Target, a putative Acidobacteriota transcription regulator with a helix-turn-helix domain: MEKMAVKAINKAAYGRLLLRTLPCLIETEEENGRVVAFLEKLDTRGDLTAEEEKLAELLTLLVRQFEDTHYQLGEASPVEALRAFMEFRSLRQRDLIPVFGASSVVSDVLNGKRSISKTHARKLAEFFHASISHFI

Starting binder, a nanobody numbered sequentially along its chain: QVKLQQSGGGLVQPGGSLRLSCAASESISSIRQAGWYRQAPGNQRELVATIRDDGETRYADSVKGRFTISRDNAKNTVYLQMNNLEPGDTAVYYCNLVASGLGEPLYFYWGQGTQVTVSS

Computed backbone of the complex, before any changes:
């Protein structure tokens, strides 16, 4: 298990992010859509600050809680979901190299030897245009 | 809230037949594909059959000619007719629905699983 080191964040910068986003428990599909859109904007930039990463983690958990509660997606592991997405799009393992970086990483993930990181889960959600909840 | 409810599994002798059903509790606004997967102990979940919204079907080689997927759009239900069952068909069967609204992310819904056991 990898533990992230606690990194100092700039409190004023984080506070400004919180004021712009006003994170709360998500109760409607409209709210969930706004949070997802914000996460997509962050991921498009690709060079997140420590404050933005921390906020993205919080918002991702809020999205997962809403979608688990309101969509009842059922029980499939992240790898089982990934295989089903690949089948739906008729993809082979090599088509996932842009997401995971190397063919060996793709193979290890699909065979259960390596778990899907939160960073990879966000990339998969963007790649498939799908809810991140499937991959975390 | 959408929920998938499966039924129709059970114990059967080789050569027998079963019909699996998977009903969505509410309409899903855009169902692109429905399907069945199965998982035997110690194995990965594998595709059995799919049916797309244009009616195109696909089958795993191991079930072609024996299994038929169909869909009743009025009931929002997907069926898997399984004939000439073999012990190798023993598994938990999961239905799957792939849905998206206009401009919305894809959502994959999974049923709770139904045990099918073909005695040897």
């Amino acid at each position: 298990m990898e533990k992230m080191a606690v990194k100092a964040i700039n409190k004023a910068a984080y506070g400004r992010l919180l004021l712009r986003t006003l994170p709360c428990l998500i109760e409607t599909e409209e709210e969930n859509g706004r949070v997802v859109a914000f996460l997509e904007k962050l991921d498009t930039r690709g060079d997140l600050t420590a404050e933005e990463e921390k906020l993205a983690e919080l918002l991702t958990l809020l999205v997962r809680q809403f979608e688990d509660t309101h969509y009842q997606l059922g029980e499939a592991s992240p790898v089982e979901a990934l295989r089903a997405f690949m089948e739906f799009r008729s993809l082979r393992q090599r088509d996932l190299i842009p997401v995971f970086g190397a063919s060996s990483v793709v193979s290890d993930v699909l065979n259960g030897k390596r778990s899907i990181s939160k960073t990879h889960a966000r990339k998969l959600a963007e790649f498939f245009h799908a809810s991140i909840s499937h991959f975390i | 809230q959408v929920k998938l409810q499966q039924s129709g599994g059970g114990l059967v002798q080789p050569g027998g037949s079963l019909r699996l059903s998977c009903a969505a509790s509410e309409s899903i606004s855009s169902i692109r594909q429905a399907g069945w997967y199965r998982q035997a102990p110690g194995n990965q979940r594998e595709l059995v059959a799919t049916i797309r919204d244009d009616g195109e079907t696909r089958y795993a080689d191991s079930v072609k000619g024996r299994f038929t997927i169909s869909r009743d759009n009025a009931k929002n239900t997907v069926y898997l007719q399984m004939n000439n069952l073999e012990p190798g068909d023993t598994a938990v069967y999961y239905c799957n629905l792939v849905a998206s609204g206009l401009g919305e992310p894809l959502y994959f819904y999974w049923g709770q699983g139904t045990q099918v056991t073909v005695s040897s």

The binder's CDR3 and framework lie against the target helix bearing A84, F85, E87 and F88, reaching the target loops around Y71 and H129. All structures and binding outcomes here are computed, with none measured.

Each candidate mutates the binder's working design, the best so far, which stays unchanged unless stated. Target residues are marked as such.

## Candidate 1

Problem: Is complex formation favoured or disfavoured by V98N with Y109W?

Solution: Strongly disfavoured, in the prediction. In CDR3, V98 rests on target F88 and Y109 on target Y71. The pair makes one contact polar and the other bulkier, but no reliable pose emerges to show which matters.

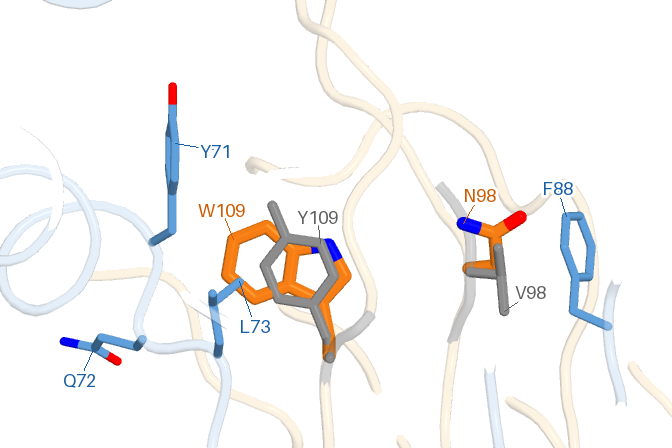
V98N and Y109W on the earlier pose near target F88 and Y71, with old side chains gray, new ones orange and target residues blue. Dashes in these pictures mark polar contacts in a single prediction; the text goes by what most predictions agree on, which may be fewer bonds.

## Candidate 2

Problem: Does Y109M improve binding?

Solution: No, predicted binding is much worse. A flexible chain replaces the ring against target Y71, and the binder finds no convincing placement. This design may depend on that ring.

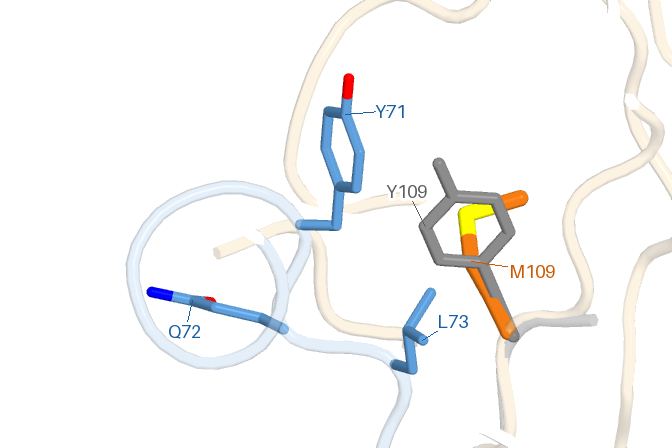
Y109M on the earlier pose, near target Y71, Q72 and L73.

## Candidate 3

Problem: Are V98I and L106G likely to hurt the interaction?

Solution: Yes, they likely hurt it badly. Glycine removes the CDR3 side chain covering target F85, F88 and A130, while isoleucine adds bulk beside target F88. Lost hydrophobic packing is a plausible cause, though the pose is uncertain and the mutations come together.

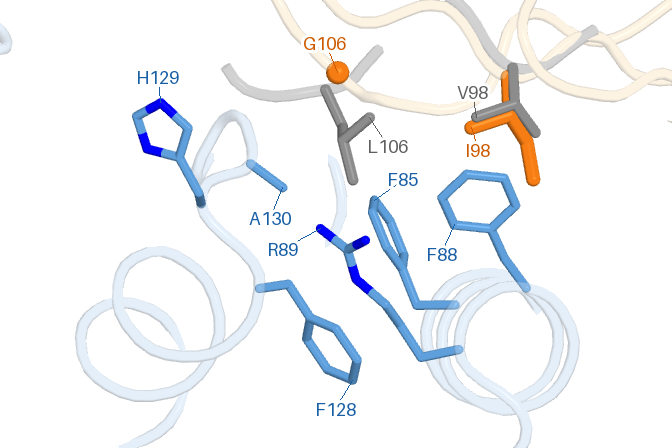
V98I and L106G on the earlier pose, near target F85, F88 and A130.

## Candidate 4

Problem: Do G103P and L106F favour complex formation?

Solution: No, they are predicted to disfavour it. CDR3 position 103 only grazes target H129, before and after. F106 packs against target F88 and H129 but loses leucine's contacts with target F85, A130 and S131. The ring may fit poorly, or proline may constrain the loop.

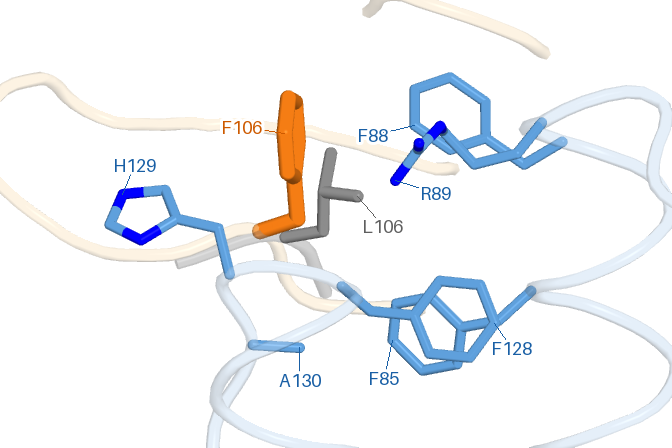
L106F near target F85, F88 and H129.

## Candidate 5

Problem: Does V98I alone improve binding?

Solution: No, modelled binding is worse. Isoleucine reaches target F85 as well as F88, but framework Q44 loses its hydrogen bonds to target R83 and L110. The extra bulk may unsettle the interface elsewhere.

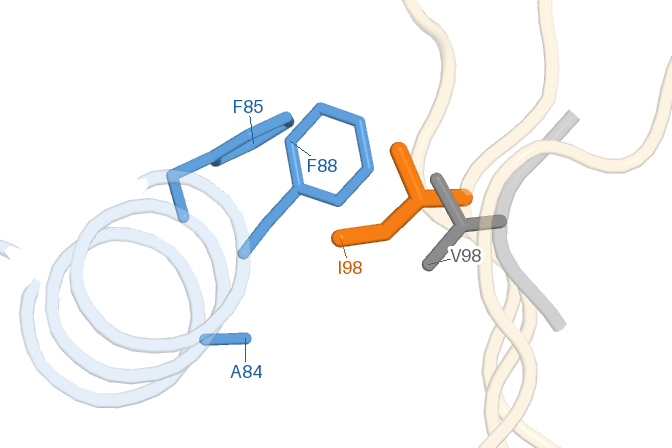
V98I near target A84, F85 and F88.

## Candidate 6

Problem: Is R32Y likely to hurt the interaction?

Solution: Yes, it likely does. Either CDR1 side chain leans on target F88, but with tyrosine the binder shifts. Framework R45 loses its salt bridge to target E80, and Q1 leaves target T69 and H70. New framework contacts with target G74 apparently fail to compensate.

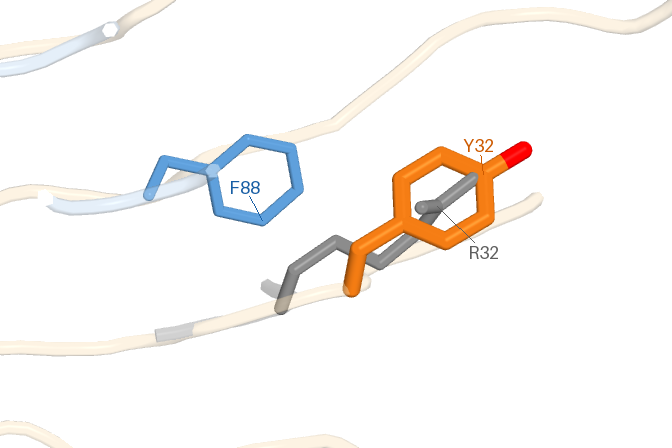
R32Y beside target F88.

## Candidate 7

Problem: Is complex formation favoured or disfavoured by Y107R?

Solution: Neither; the prediction is about the same. In CDR3, Y107 hydrogen-bonds to target E67 and packs against target Y71 and S131, whereas arginine merely brushes target H134. New contacts from framework K3 and L4 to target Y71 and L73 may offset the loss. The working design keeps Y107.

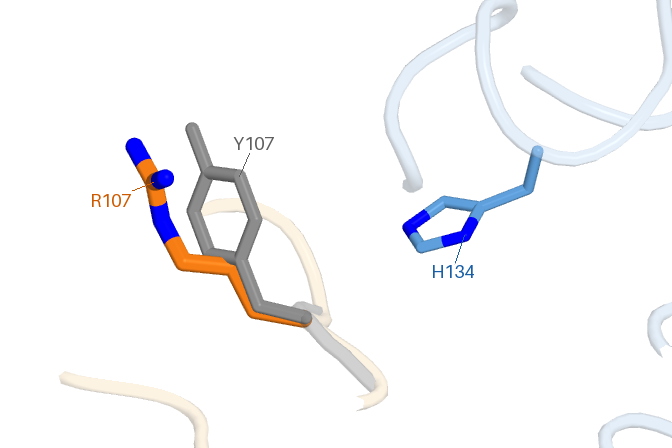
Y107R near target H134.

## Candidate 8

Problem: Do E104R and Y109T improve binding?

Solution: No, computed binding is much worse. E104R reverses the charge of a CDR3 residue whose backbone bonds to target H129, and Y109T removes the ring against target Y71. No dependable pose remains, and the two effects cannot be separated.

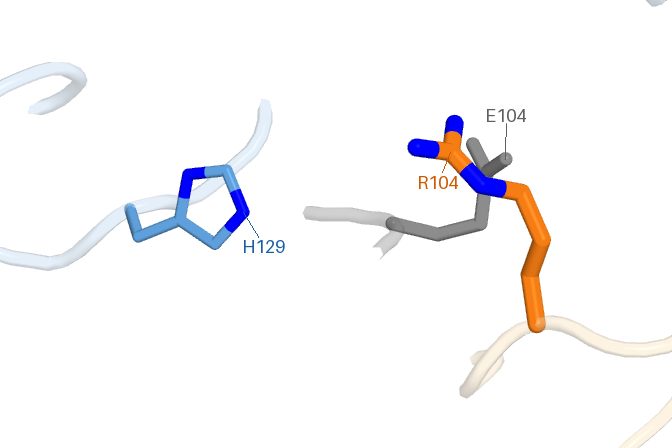
E104R on the earlier pose, near target H129.

## Candidate 9

Problem: Would Q33I hurt the interaction?

Solution: Yes, a large loss is predicted. In CDR1, Q33 lies against target F88. Isoleucine might seem a natural partner for that ring, yet the binder no longer docks convincingly. Glutamine's slim shape or polar tip may be needed.

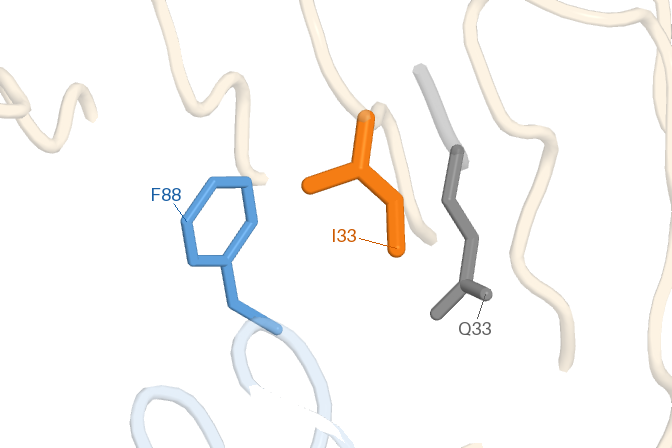
Q33I beside target F88.

## Candidate 10

Problem: Is complex formation favoured or disfavoured by P105R?

Solution: Favoured, in the prediction. Proline at this CDR3 position touches only target A130. Arginine adds packing on target H129 and a hydrogen bond to the backbone of target A130, while binder G103 gains a backbone bond to target H129. A long hydrogen-bond donor seems to suit this loop. P105R enters the working design.

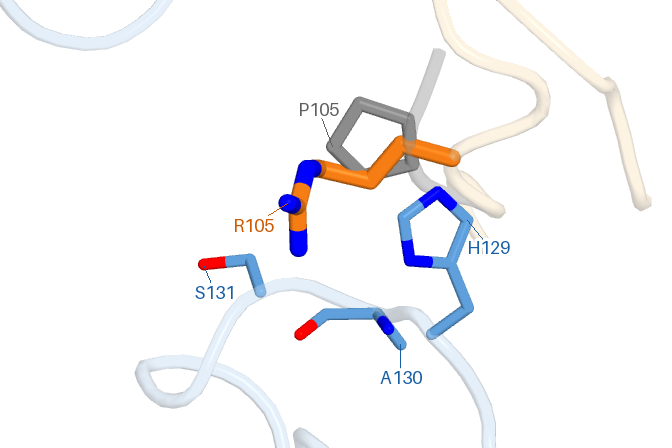
P105R near target H129, A130 and S131.

## Candidate 11

Problem: Does L102I improve binding?

Solution: No, predicted binding is much worse. In CDR3, L102 has no lasting partner. Isoleucine touches target D43, but framework W110 loses its backbone bond to target L73. Branching near the backbone may reshape the loop, though the contacts hardly explain so large a drop.

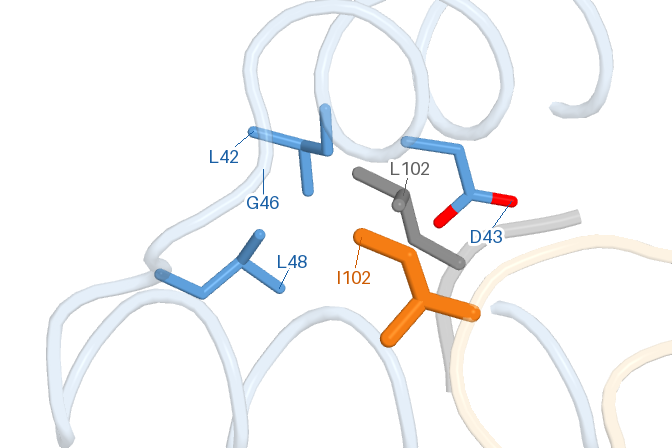
L102I near target L42 and D43.

## Candidate 12

Problem: Are L102I and L106Y likely to hurt the interaction?

Solution: Yes, they likely do. I102 now touches target E29. Y106 keeps target F88 and gains a backbone bond to target S131, but loses packing on target F85 and A130, as F106 did. This hints that leucine fits better than a ring, although L102I could account for the decline.

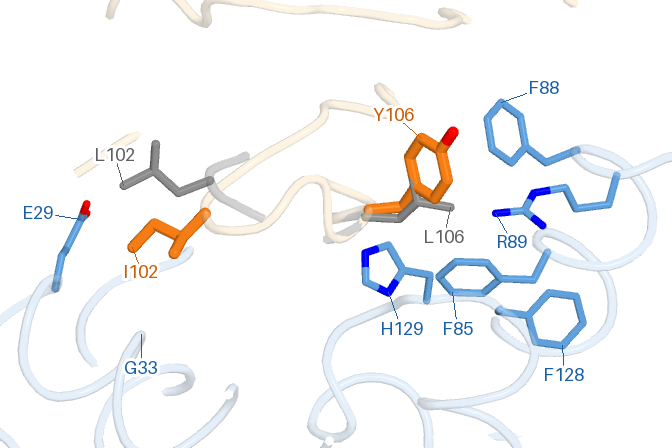
L102I and L106Y near target E29, F85 and F88.

## Candidate 13

Problem: Do L102Y and Y109F favour complex formation?

Solution: Yes, they are predicted to favour it. Where leucine had no stable contact, Y102 nestles among target V36, L39, E40, T60 and V63. It hydrogen-bonds to target D43, and its backbone to target R64 and E67. A ring with a hydroxyl suits such a hydrophobic pocket with an acidic rim.

F109 keeps the contact Y109 now makes with target L73 and adds target Y71, while framework V2 engages target H70 and Y71. The pocket probably contributes, but neither mutation is tested alone. Both enter the working design.

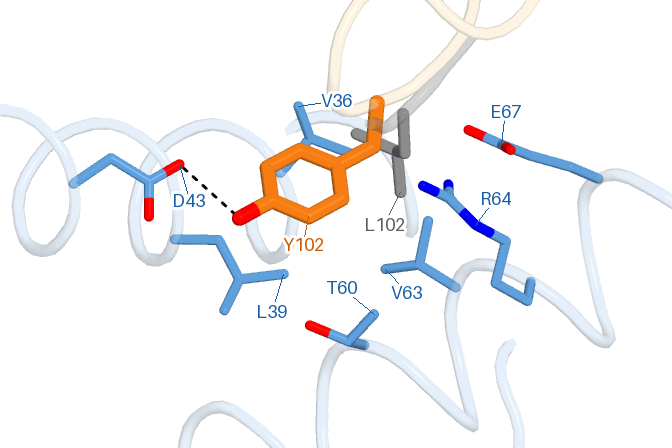
L102Y among target V36, L39, D43, T60 and V63.

## Candidate 14

Problem: Does Q33Y improve binding?

Solution: No, modelled binding is much worse. In the working design, Q33 hydrogen-bonds to target E87 and rests on target F88. Tyrosine packs against target A84, E87 and F88 but loses that bond. The binder shifts, and Q1 and V2 lose contacts with target H70, Y71 and Q72. As with isoleucine, hydrophobic surface seems a poor substitute for the amide.

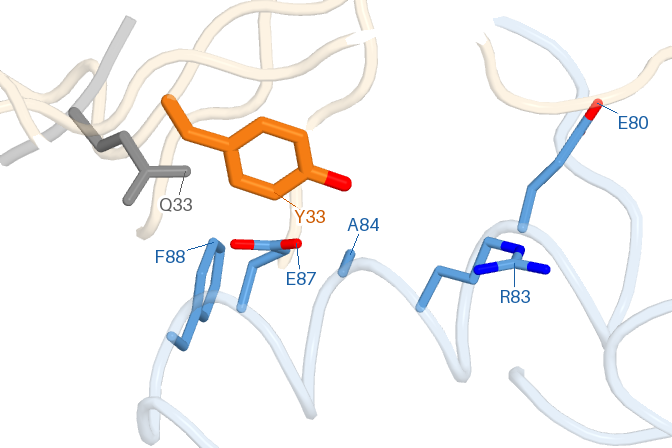
Q33Y near target A84, E87 and F88.

## Candidate 15

Problem: Is F109M likely to hurt the interaction?

Solution: No, it is predicted to help. Methionine keeps target Y71 and gives up target L73, so the contacts do not explain the gain. The same residue fared badly in candidate 2; perhaps Y102 and R105 now hold CDR3 well enough to make a ring unnecessary. F109M enters the working design.

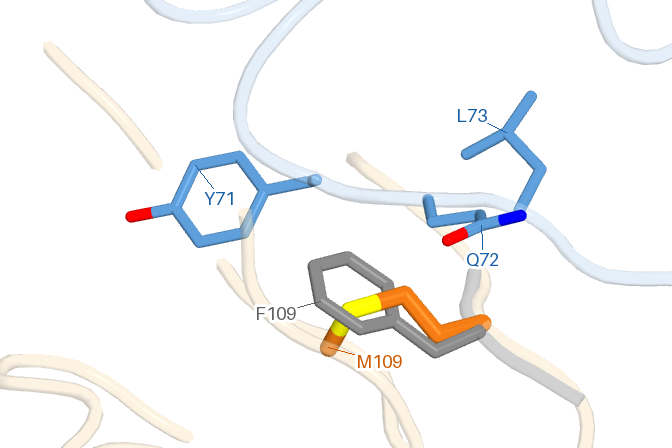
F109M near target Y71, Q72 and L73.

## Candidate 16

Problem: Is complex formation favoured or disfavoured by Y102W?

Solution: Strongly disfavoured, in the prediction. Tryptophan leaves the pocket and touches only target E30, abandoning the hydrogen bonds to target D43 and E67. Binder Y107 also loses packing on target D68. The double ring is probably too large, and it lacks tyrosine's hydroxyl.

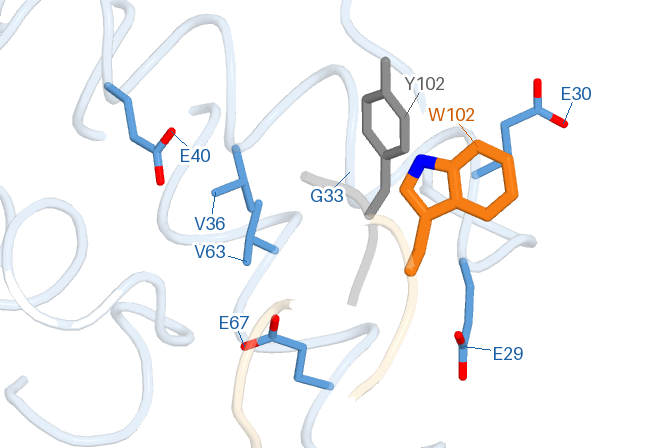
Y102W near target E30, V36, E40 and V63.

## What the predictions favour

The best design, candidate 15, carries L102Y, P105R and Y109M. Its interface is confidently modelled, and its predicted binding is far better than the starting binder's.

Final sequence: QVKLQQSGGGLVQPGGSLRLSCAASESISSIRQAGWYRQAPGNQRELVATIRDDGETRYADSVKGRFTISRDNAKNTVYLQMNNLEPGDTAVYYCNLVASGYGERLYFMWGQGTQVTVSS

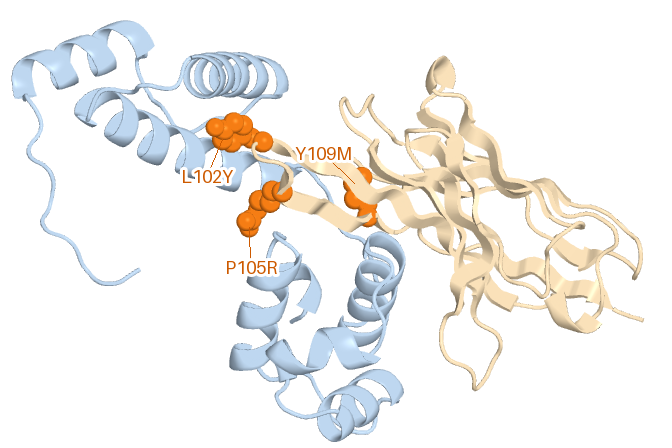
The final complex, with the target pale blue, the binder pale orange and side chains that differ from the start as orange spheres.

The predictions favour close hydrophobic cover of target F85 and F88 by binder L106 and F108, with the small V98 alongside. They also favour keeping R32 and Q33 against target F88, where Q33 can hydrogen-bond to target E87. The final model retains salt bridges from binder R45 and R58 to target E80 and E87.

At binder position 102, tyrosine is preferred, filling the pocket around target V36, L39 and V63 and bonding to target D43. At 105, arginine is preferred, lying along target H129 to S131 and pairing with target D68, despite the nearby positive charge of target R64. Position 109 suits a hydrophobic partner for target Y71, with methionine favoured only in the design already carrying Y102 and R105.

The predictions argue against isoleucine or tryptophan at 102, isoleucine or tyrosine at 33, tyrosine at 32 and extra bulk at 98. Glycine and rings at 106 also look unfavourable, though each is tested only alongside another mutation.